Client: The target is a DUF503 domain-containing protein from a Bacillota bacterium, possibly just one domain of it: MYVLSCLVTVCVLGSESLKDKRKVVKSIIERLKAKFNLSVAEIGLQESRCDAEIGCAVVSNDPGFAHNVIEAAVRFIESDCRVEVLKIDRI

The starting binder is a nanobody: QVQLQESGGGLVQAGGSLRLSCVASGRTFSILRMVWFRQAPGKERKFVAAINRKGIFYAESVKGRFTISRDNAKNTVHLQMNSLKPEDTAVYYCHSFSLRLLESYWGKGTQVTVSS

Folding the sequences together gives this model.
């Protein structure tokens, strides 16, 4: 059994309030859930007006598949024009 | 490895202009996004301007005064800063994310000081 996870730190571009940031982050999380078979949530920086930490995790008996899902999720987040990916941490 | 280097900072009077440059270099380089951030002493780092695949974006505080542009031949992104105000005083950083390496890169920063 392989469990892979990552933390993706993003900046919501042009965000001026916690409400603006949270709306964008919630949208990204819901789209990730709809597109990928993974667990995802906002797990840090909840009080930052611009930045957010998005946690992703996948379980599989195939480590190559698990890596591909995590990579695809990061690419999906990066493709959103409303955010900039600041860093990725493996955990 | 990607390396980012900012230049063009300095001291300028309010109402003046500066042009910042961020030069990207390295073994493998893919500039899909380049973002300018700034950080005043004791403050959180804040978004200024971005250029990416879907367009150009500005923080509300700099719209109409700052212009971001890209010179792909020189692997350089510029930030033209006009009508500078004392509140624009900060260290300006450029940032890029490599999709191939899944890595974030930051420059060392360039100081901009706007005197009244």
């Amino acid at each position: 059994m392989y469990v892979l996870s990552c933390l993706v730190t993003v900046c919501v571009l042009g965000s001026e309030s916690l409400k603006d940031k949270r709306k964008v982050v919630k949208s990204i999380i819901e789209r990730l859930k709809a597109k990928f078979n993974l667990s995802v949530a906002e797990i840090g920086l909840q009080e930052s007006r611009c930045d957010a930490e998005i946690g992703c995790a996948v379980v599989s008996n195939d480590p190559g598949f698990a890596h591909n899902v995590i990579e695809a999720a990061v690419r999906f987040i990066e493709s959103d024009c409303r955010v900039e990916v600041l860093k990725i941490d493996r955990i | 490895q990607v390396q980012l280097q900012e230049s063009g900072g300095g001291l300028v009077q309010a109402g003046g202009s500066l042009r910042l440059s961020c030069v990207a270099s390295g073994r493998t380089f893919s500039i899909l996004r380049m973002v300018w951030f700034r950080q005043a002493p004791g403050k959180e780092r804040k978004f200024v301007a971005a250029i990416n695949r879907k367009g150009i974006f500005y923080a509300e505080s700099v719209k109409g005064r700052f212009t971001i542009s890209r010179d792909n031949a020189k692997n350089t992104v510029h930030l033209q800063m006009n009508s500078l105000k004392p509140e624009d005083t900060a260290v300006y950083y450029c940032h890029s994310f490599s999709l191939r390496l899944l890595e974030s890169y930051w420059g060392k920063g360039t100081q901009v000081t706007v005197s009244s």

Where does it sit?

Consultant: The site spans a target strand carrying V83, E84, V85, L86 and I88, a helix carrying E71, V74, R75 and E78, and nearby residues such as C11, L13 and C81. Numbering is sequential along each chain, with no antibody scheme. Every structure and every change in binding here is a prediction, not a measurement.

Client: Take binder swaps R33->Y and F97->W. R33 in CDR1 forms salt bridges with target E78 and E84, while F97 in CDR3 lies against E78, V85 and I88.

Consultant: Predicted binding matches the incumbent, the best design so far, which stays. The pose differs, though: Y33 hydrogen-bonds to E78, and W97 rests on V85, L86 and I88. An aromatic ring at 97 plausibly still suits that hydrophobic strand.

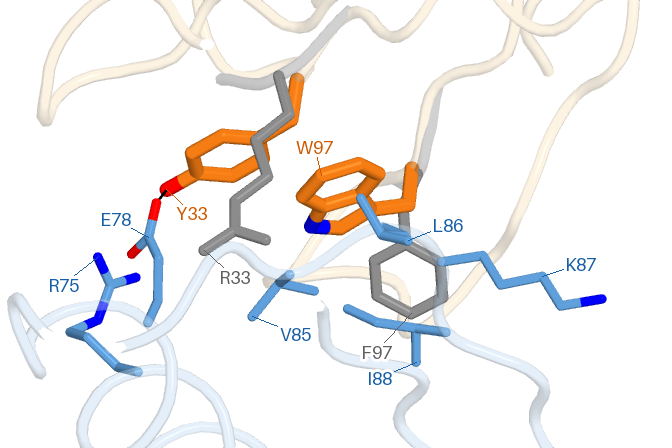
R33->Y and F97->W near target E78, V85, L86 and I88, with the old binder laid onto the new pose, old side chains gray, new ones orange and target residues blue. Only one of the repeated predictions is pictured each time, with dashes for its possible hydrogen bonds; the description keeps to bonds found in a majority of the models.

Client: What about F97->V with L99->N? F97 covers target E78, V85 and I88, and L99, also in CDR3, touches R75 and E78.

Consultant: This variant comes out far behind in the prediction, with no reliable pose. Both swaps reduce nonpolar surface, which probably matters, but their shares can't be separated.

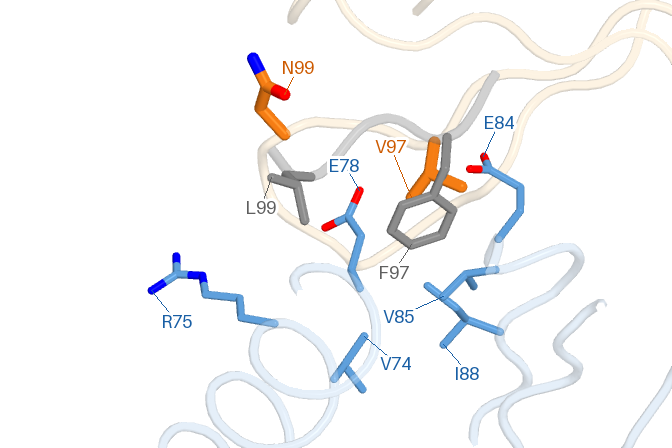
F97->V and L99->N near target R75, E78, V85 and I88.

Client: And R53->F? That CDR2 arginine has no lasting contact with the target.

Consultant: The swap is predicted to be tolerated, without gain. F53 finds no partner either. Binder H95 loses its hydrogen bond to target E84, apparently at little cost.

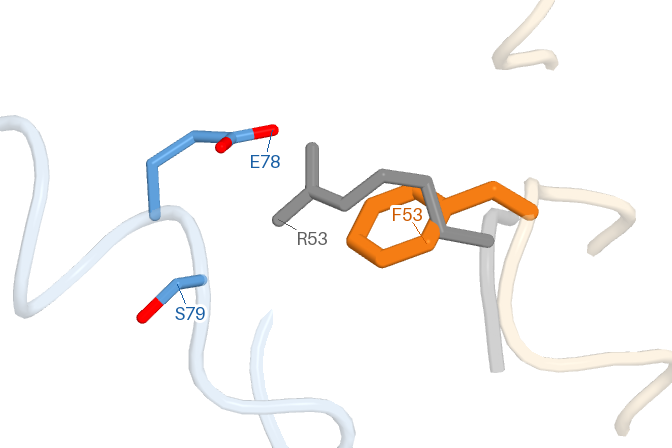
R53->F near target E78 and S79.

Client: How does F57->H fare? F57, in CDR2, only grazes target C81.

Consultant: Computed binding holds level. H57 leans on target L13 while binder F97 loses touch with E78, perhaps an even trade.

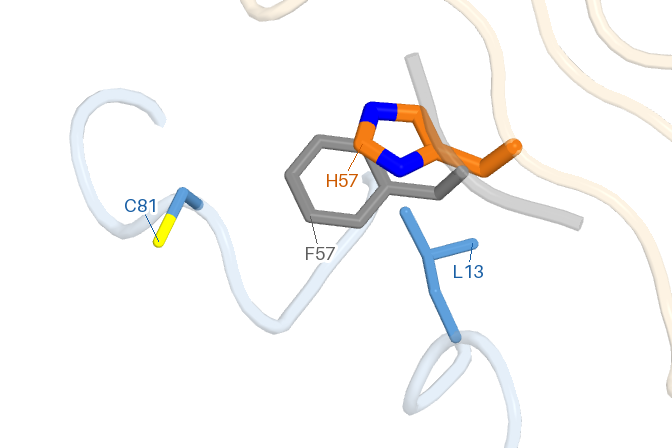
F57->H near target L13 and C81.

Client: Suppose we pair R33->L with R100->K. R33 bridges to target E78 and E84; R100 in CDR3 has no regular partner.

Consultant: The predicted effect is neutral. Neither new residue holds a contact, and binder L102 picks up target E71. The R33 salt bridges seem dispensable, perhaps because exposed charges are nearly as well satisfied by water.

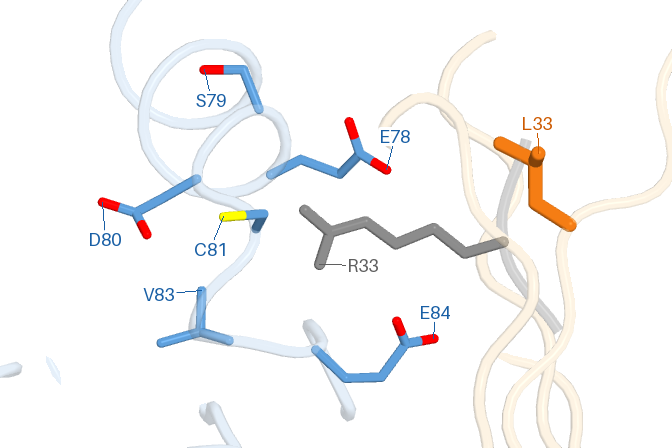
R33->L near target E78 and E84.

Client: In CDR3, L102 touches target I88, and S104 hydrogen-bonds to the L86 backbone. What do L102->F and S104->W do?

Consultant: Predicted binding is weaker. F102 meets V74 and I88, W104 spreads over L86, K87 and I88, and binder N52 and K54 gain hydrogen bonds. However, binder H95 loses E84 and F97 loses E78. The added bulk may unseat CDR3, though neither swap is isolated.

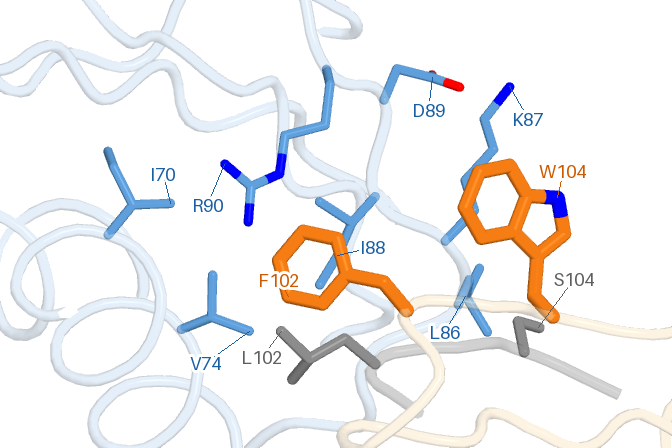
L102->F and S104->W near target V74, L86, K87 and I88.

Client: Consider R33->F with V35->R, both in CDR1. R33 pairs with target E78 and E84, and V35 sits against E84.

Consultant: Computed binding goes down, and no dependable pose emerges. Since variants with tyrosine or leucine at 33 hold level, I suspect V35->R more: arginine may not fit where valine does, even beside an acid.

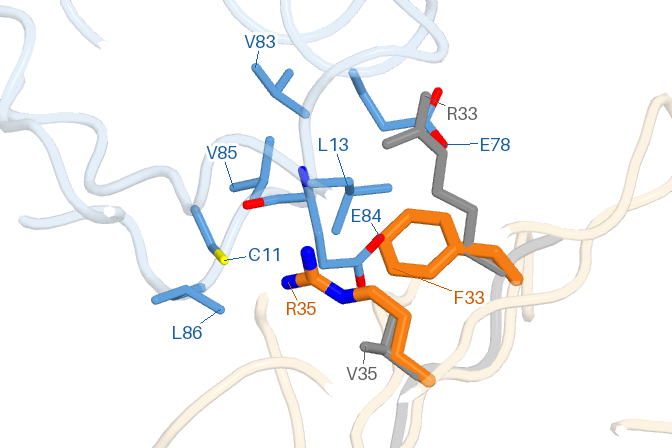
R33->F and V35->R near target E78, E84 and L86, with the variant laid onto the earlier design's pose.

Client: What happens with R53->N, where the arginine has no steady partner?

Consultant: The variant ties with the incumbent in the prediction. N53 stays unengaged, and its neighbor K54 gains contact with target S79 to no evident benefit.

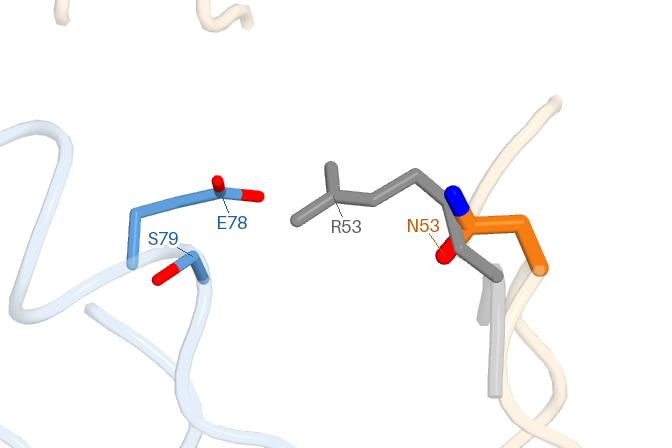
R53->N near target E78 and S79.

Client: And R53->S, replacing the same unpaired arginine?

Consultant: Predicted binding is essentially unchanged, and serine makes no lasting contact. Aromatic, charged and small polar residues fare alike, suggesting that 53 lies outside the working interface.

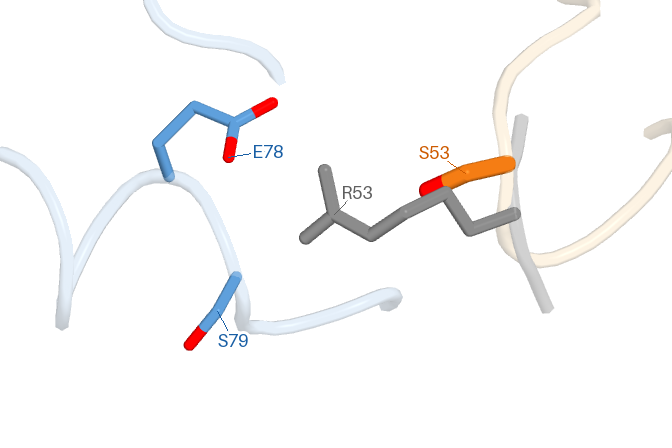
R53->S near target E78 and S79.

Client: What about V35->N alone? The valine rests on target E84.

Consultant: The predicted effect is negative, and the pose becomes uncertain. Asparagine is close to valine in size, so polarity or shape is the likely problem. The position may need a compact nonpolar group beside the glutamate's carbon stem.

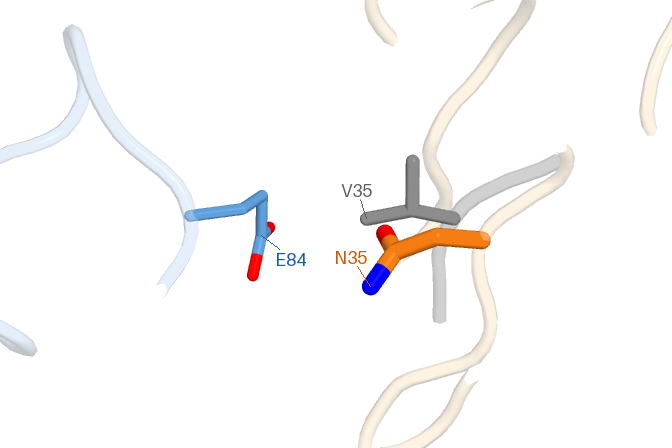
V35->N near target E84.

Client: How about L102->Y, where leucine touches target I88?

Consultant: It is predicted to be tolerated, and the incumbent stays. Y102 reaches V74, I88 and R90, so there appears to be room for a ring, although broader contact brings no clear gain.

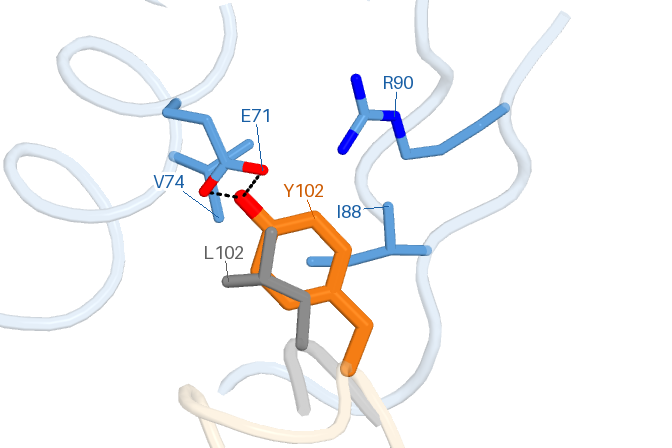
L102->Y near target V74, I88 and R90.

Client: Take R33->H with K54->I. R33 has its salt bridges to target E78 and E84, and K54 in CDR2 lies on C81.

Consultant: That pair comes out behind in the prediction. H33 hydrogen-bonds to E84 and I54 keeps C81, while binder F57 gains L13 and L102 loses I88. Lost salt bridges alone are a poor explanation, given the level result with leucine at 33, and the contacts don't settle the cause.

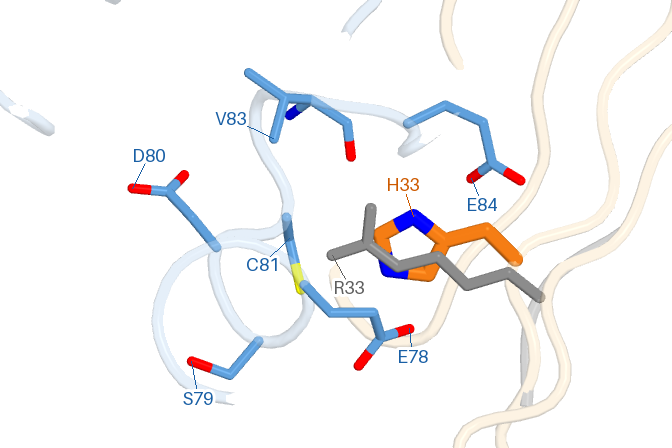
R33->H near target E78, C81 and E84.

Client: What of N52->V with S104->L? N52 in CDR2 just brushes target C81, and S104 bonds to the L86 backbone.

Consultant: The pair is predicted to be severely damaging, leaving no trustworthy pose. Leucine could crowd the strand, echoing the variant with tryptophan at 104, but valine at 52 could equally be responsible.

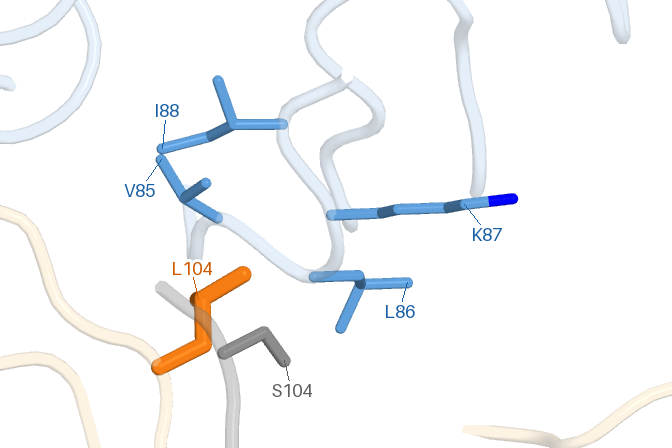
S104->L near target V85, L86, K87 and I88.

Client: Suppose K54->N comes with H95->Q. K54 touches target C81; H95 in CDR3 hydrogen-bonds to E84 and lies against both E84 and L86.

Consultant: Computed binding stays about the same, in a shifted pose. N54 loses contact, and Q95 only skims L86 and K87. Binder N52 now bonds to E84, F47 moves from L13 to L86, and F57 takes up L13, while V35 loses E84 and F37 loses C11. The rearrangement seems to offset its losses.

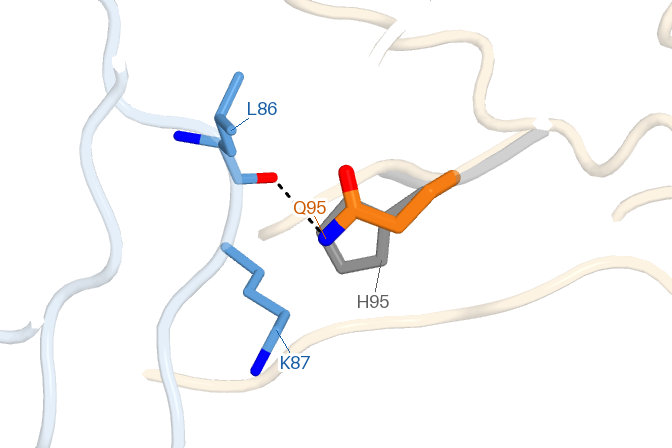
H95->Q near target L86 and K87, with the old binder laid onto the new pose.

Client: And N52->R, given that the asparagine hardly reaches target C81?

Consultant: Predicted binding is stronger, and this becomes the incumbent. R52 hydrogen-bonds to the backbone of target C81 and V83, though binder F47 loses G14. Arginine's length probably lets it offer hydrogens to carbonyls that asparagine can't reach, and its charge suits this acidic area.

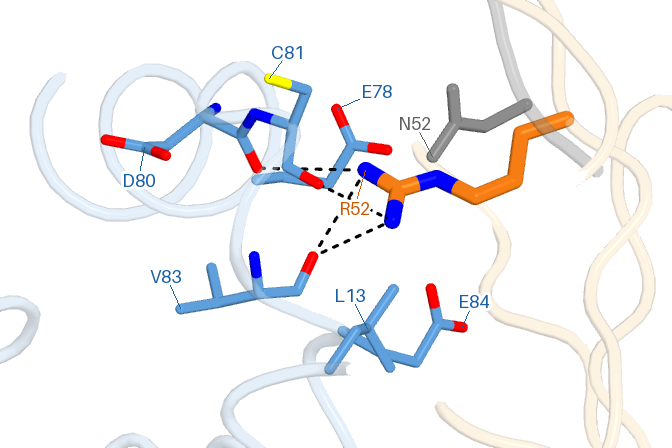
N52->R near target C81, V83 and E84.

Client: With R52 in place, L102 touches target E71, R75 and R90, and S104 still bonds to the L86 backbone. What about L102->F with S104->G?

Consultant: This variant comes out ahead in the prediction, so both swaps carry forward. F102 lies on E71, V74 and I88, G104 scarcely meets L86, and binder framework residue E44 gains a hydrogen bond to the target R49 backbone. The serine's bond is evidently expendable here. F102 also appears in the variant with W104, so a small residue at 104 may let CDR3 settle, but the backgrounds differ and neither swap earns sole credit.

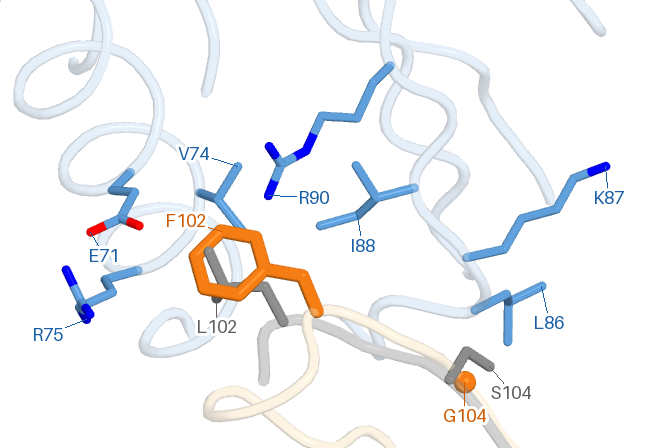
L102->F and S104->G near target E71, V74, L86 and I88.

Client: How does F97->N do? The ring covers target E78, V85 and I88.

Consultant: Computed binding goes down sharply, with no credible pose, so F97 stays. A small polar amide presumably can't cover that hydrophobic patch. This fits the variants with tryptophan and valine there: 97 seems to need a large nonpolar side chain.

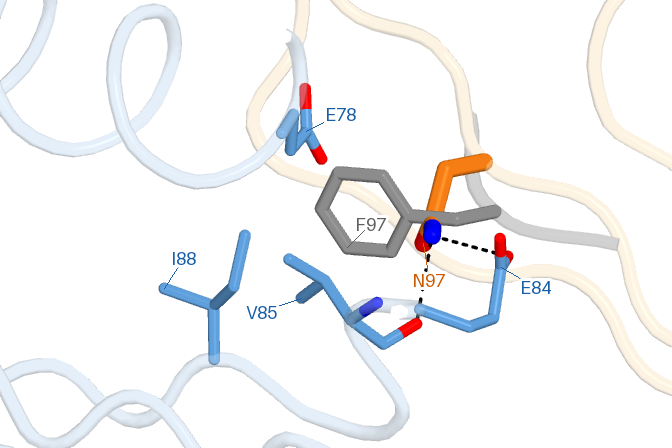
F97->N near target E78, V85 and I88.

Client: What about F29->Y with F57->K? F29 in CDR1 has no persistent contact, and F57 only grazes target C81.

Consultant: The pair is predicted to be advantageous and joins the incumbent. Y29 remains off the target, while K57 lies against L13, presumably through its carbon chain. H57 reaches L13 too without a gain, so that contact doesn't fully explain the result, and an indirect effect of Y29 is possible.

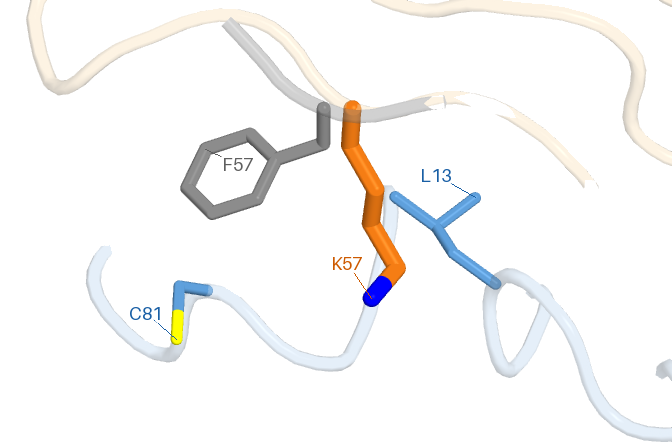
F57->K near target L13 and C81.

Client: Take V35->K with H95->M. V35 sits on target E84; H95 touches E84 and L86 and now hydrogen-bonds to the L86 backbone.

Consultant: Predicted binding is far weaker. K35 forms salt bridges with E78 and E84 and bonds to the V85 backbone, while M95 keeps only its packing on L86. The pose shifts, bringing binder R33 near target R75 and binder E44 near target D51, both like-charge pairs. Binder F37 loses C11, E44 loses R49, and R45 loses its salt bridge to D51. Lysine may win its partners by displacing the binder, though H95->M could contribute.

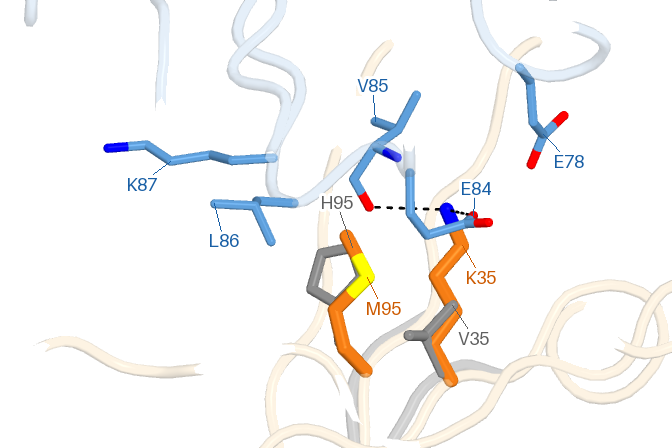
V35->K and H95->M near target E78, E84, V85 and L86, with the old binder laid onto the new pose.

Client: Which design is best overall?

Consultant: The incumbent, carrying F29->Y, N52->R, F57->K, L102->F and S104->G. Its predicted binding is much stronger than the start's, with a confidently modelled interface. Its sequence is: QVQLQESGGGLVQAGGSLRLSCVASGRTYSILRMVWFRQAPGKERKFVAAIRRKGIKYAESVKGRFTISRDNAKNTVHLQMNSLKPEDTAVYYCHSFSLRLFEGYWGKGTQVTVSS

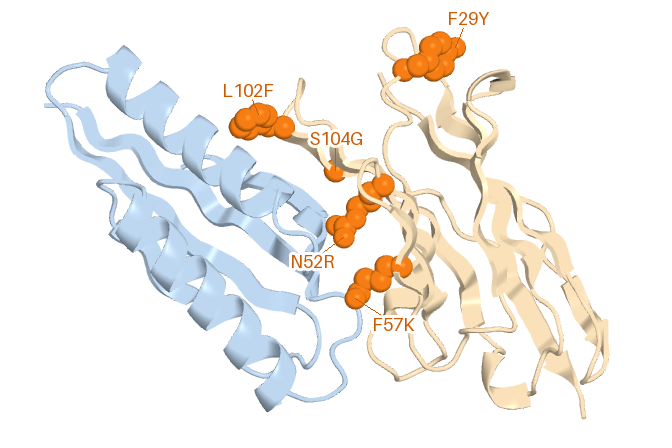
The whole final complex, with the target pale blue, the binder pale orange and side chains that differ from the start as orange spheres.

Client: So what does this target want from a binder?

Consultant: The predictions favor nonpolar cover for its strand and helix. That means a large aromatic at binder 97 over target V85 and I88, and a compact valine at 35 against E84. Phenylalanine at 102, reaching E71, V74 and R90 in the final model, does well alongside glycine at 104. Binder F37, H95 and W106 surround target L86, while F47 and K57 cover L13, although the framework positions go untested.

Among polar contacts, the predictions favor arginine at 52, which bonds to the C81 and V83 backbone and ends up in a salt bridge with E84. Binder R33 pairs with target E78 but looks replaceable, and 53 accepts varied chemistry.

They disfavor small residues at 97, polar or charged ones at 35, and probably bulk at 104. Acidic as the site is, new salt bridges don't appear to pay when the surrounding fit is disturbed.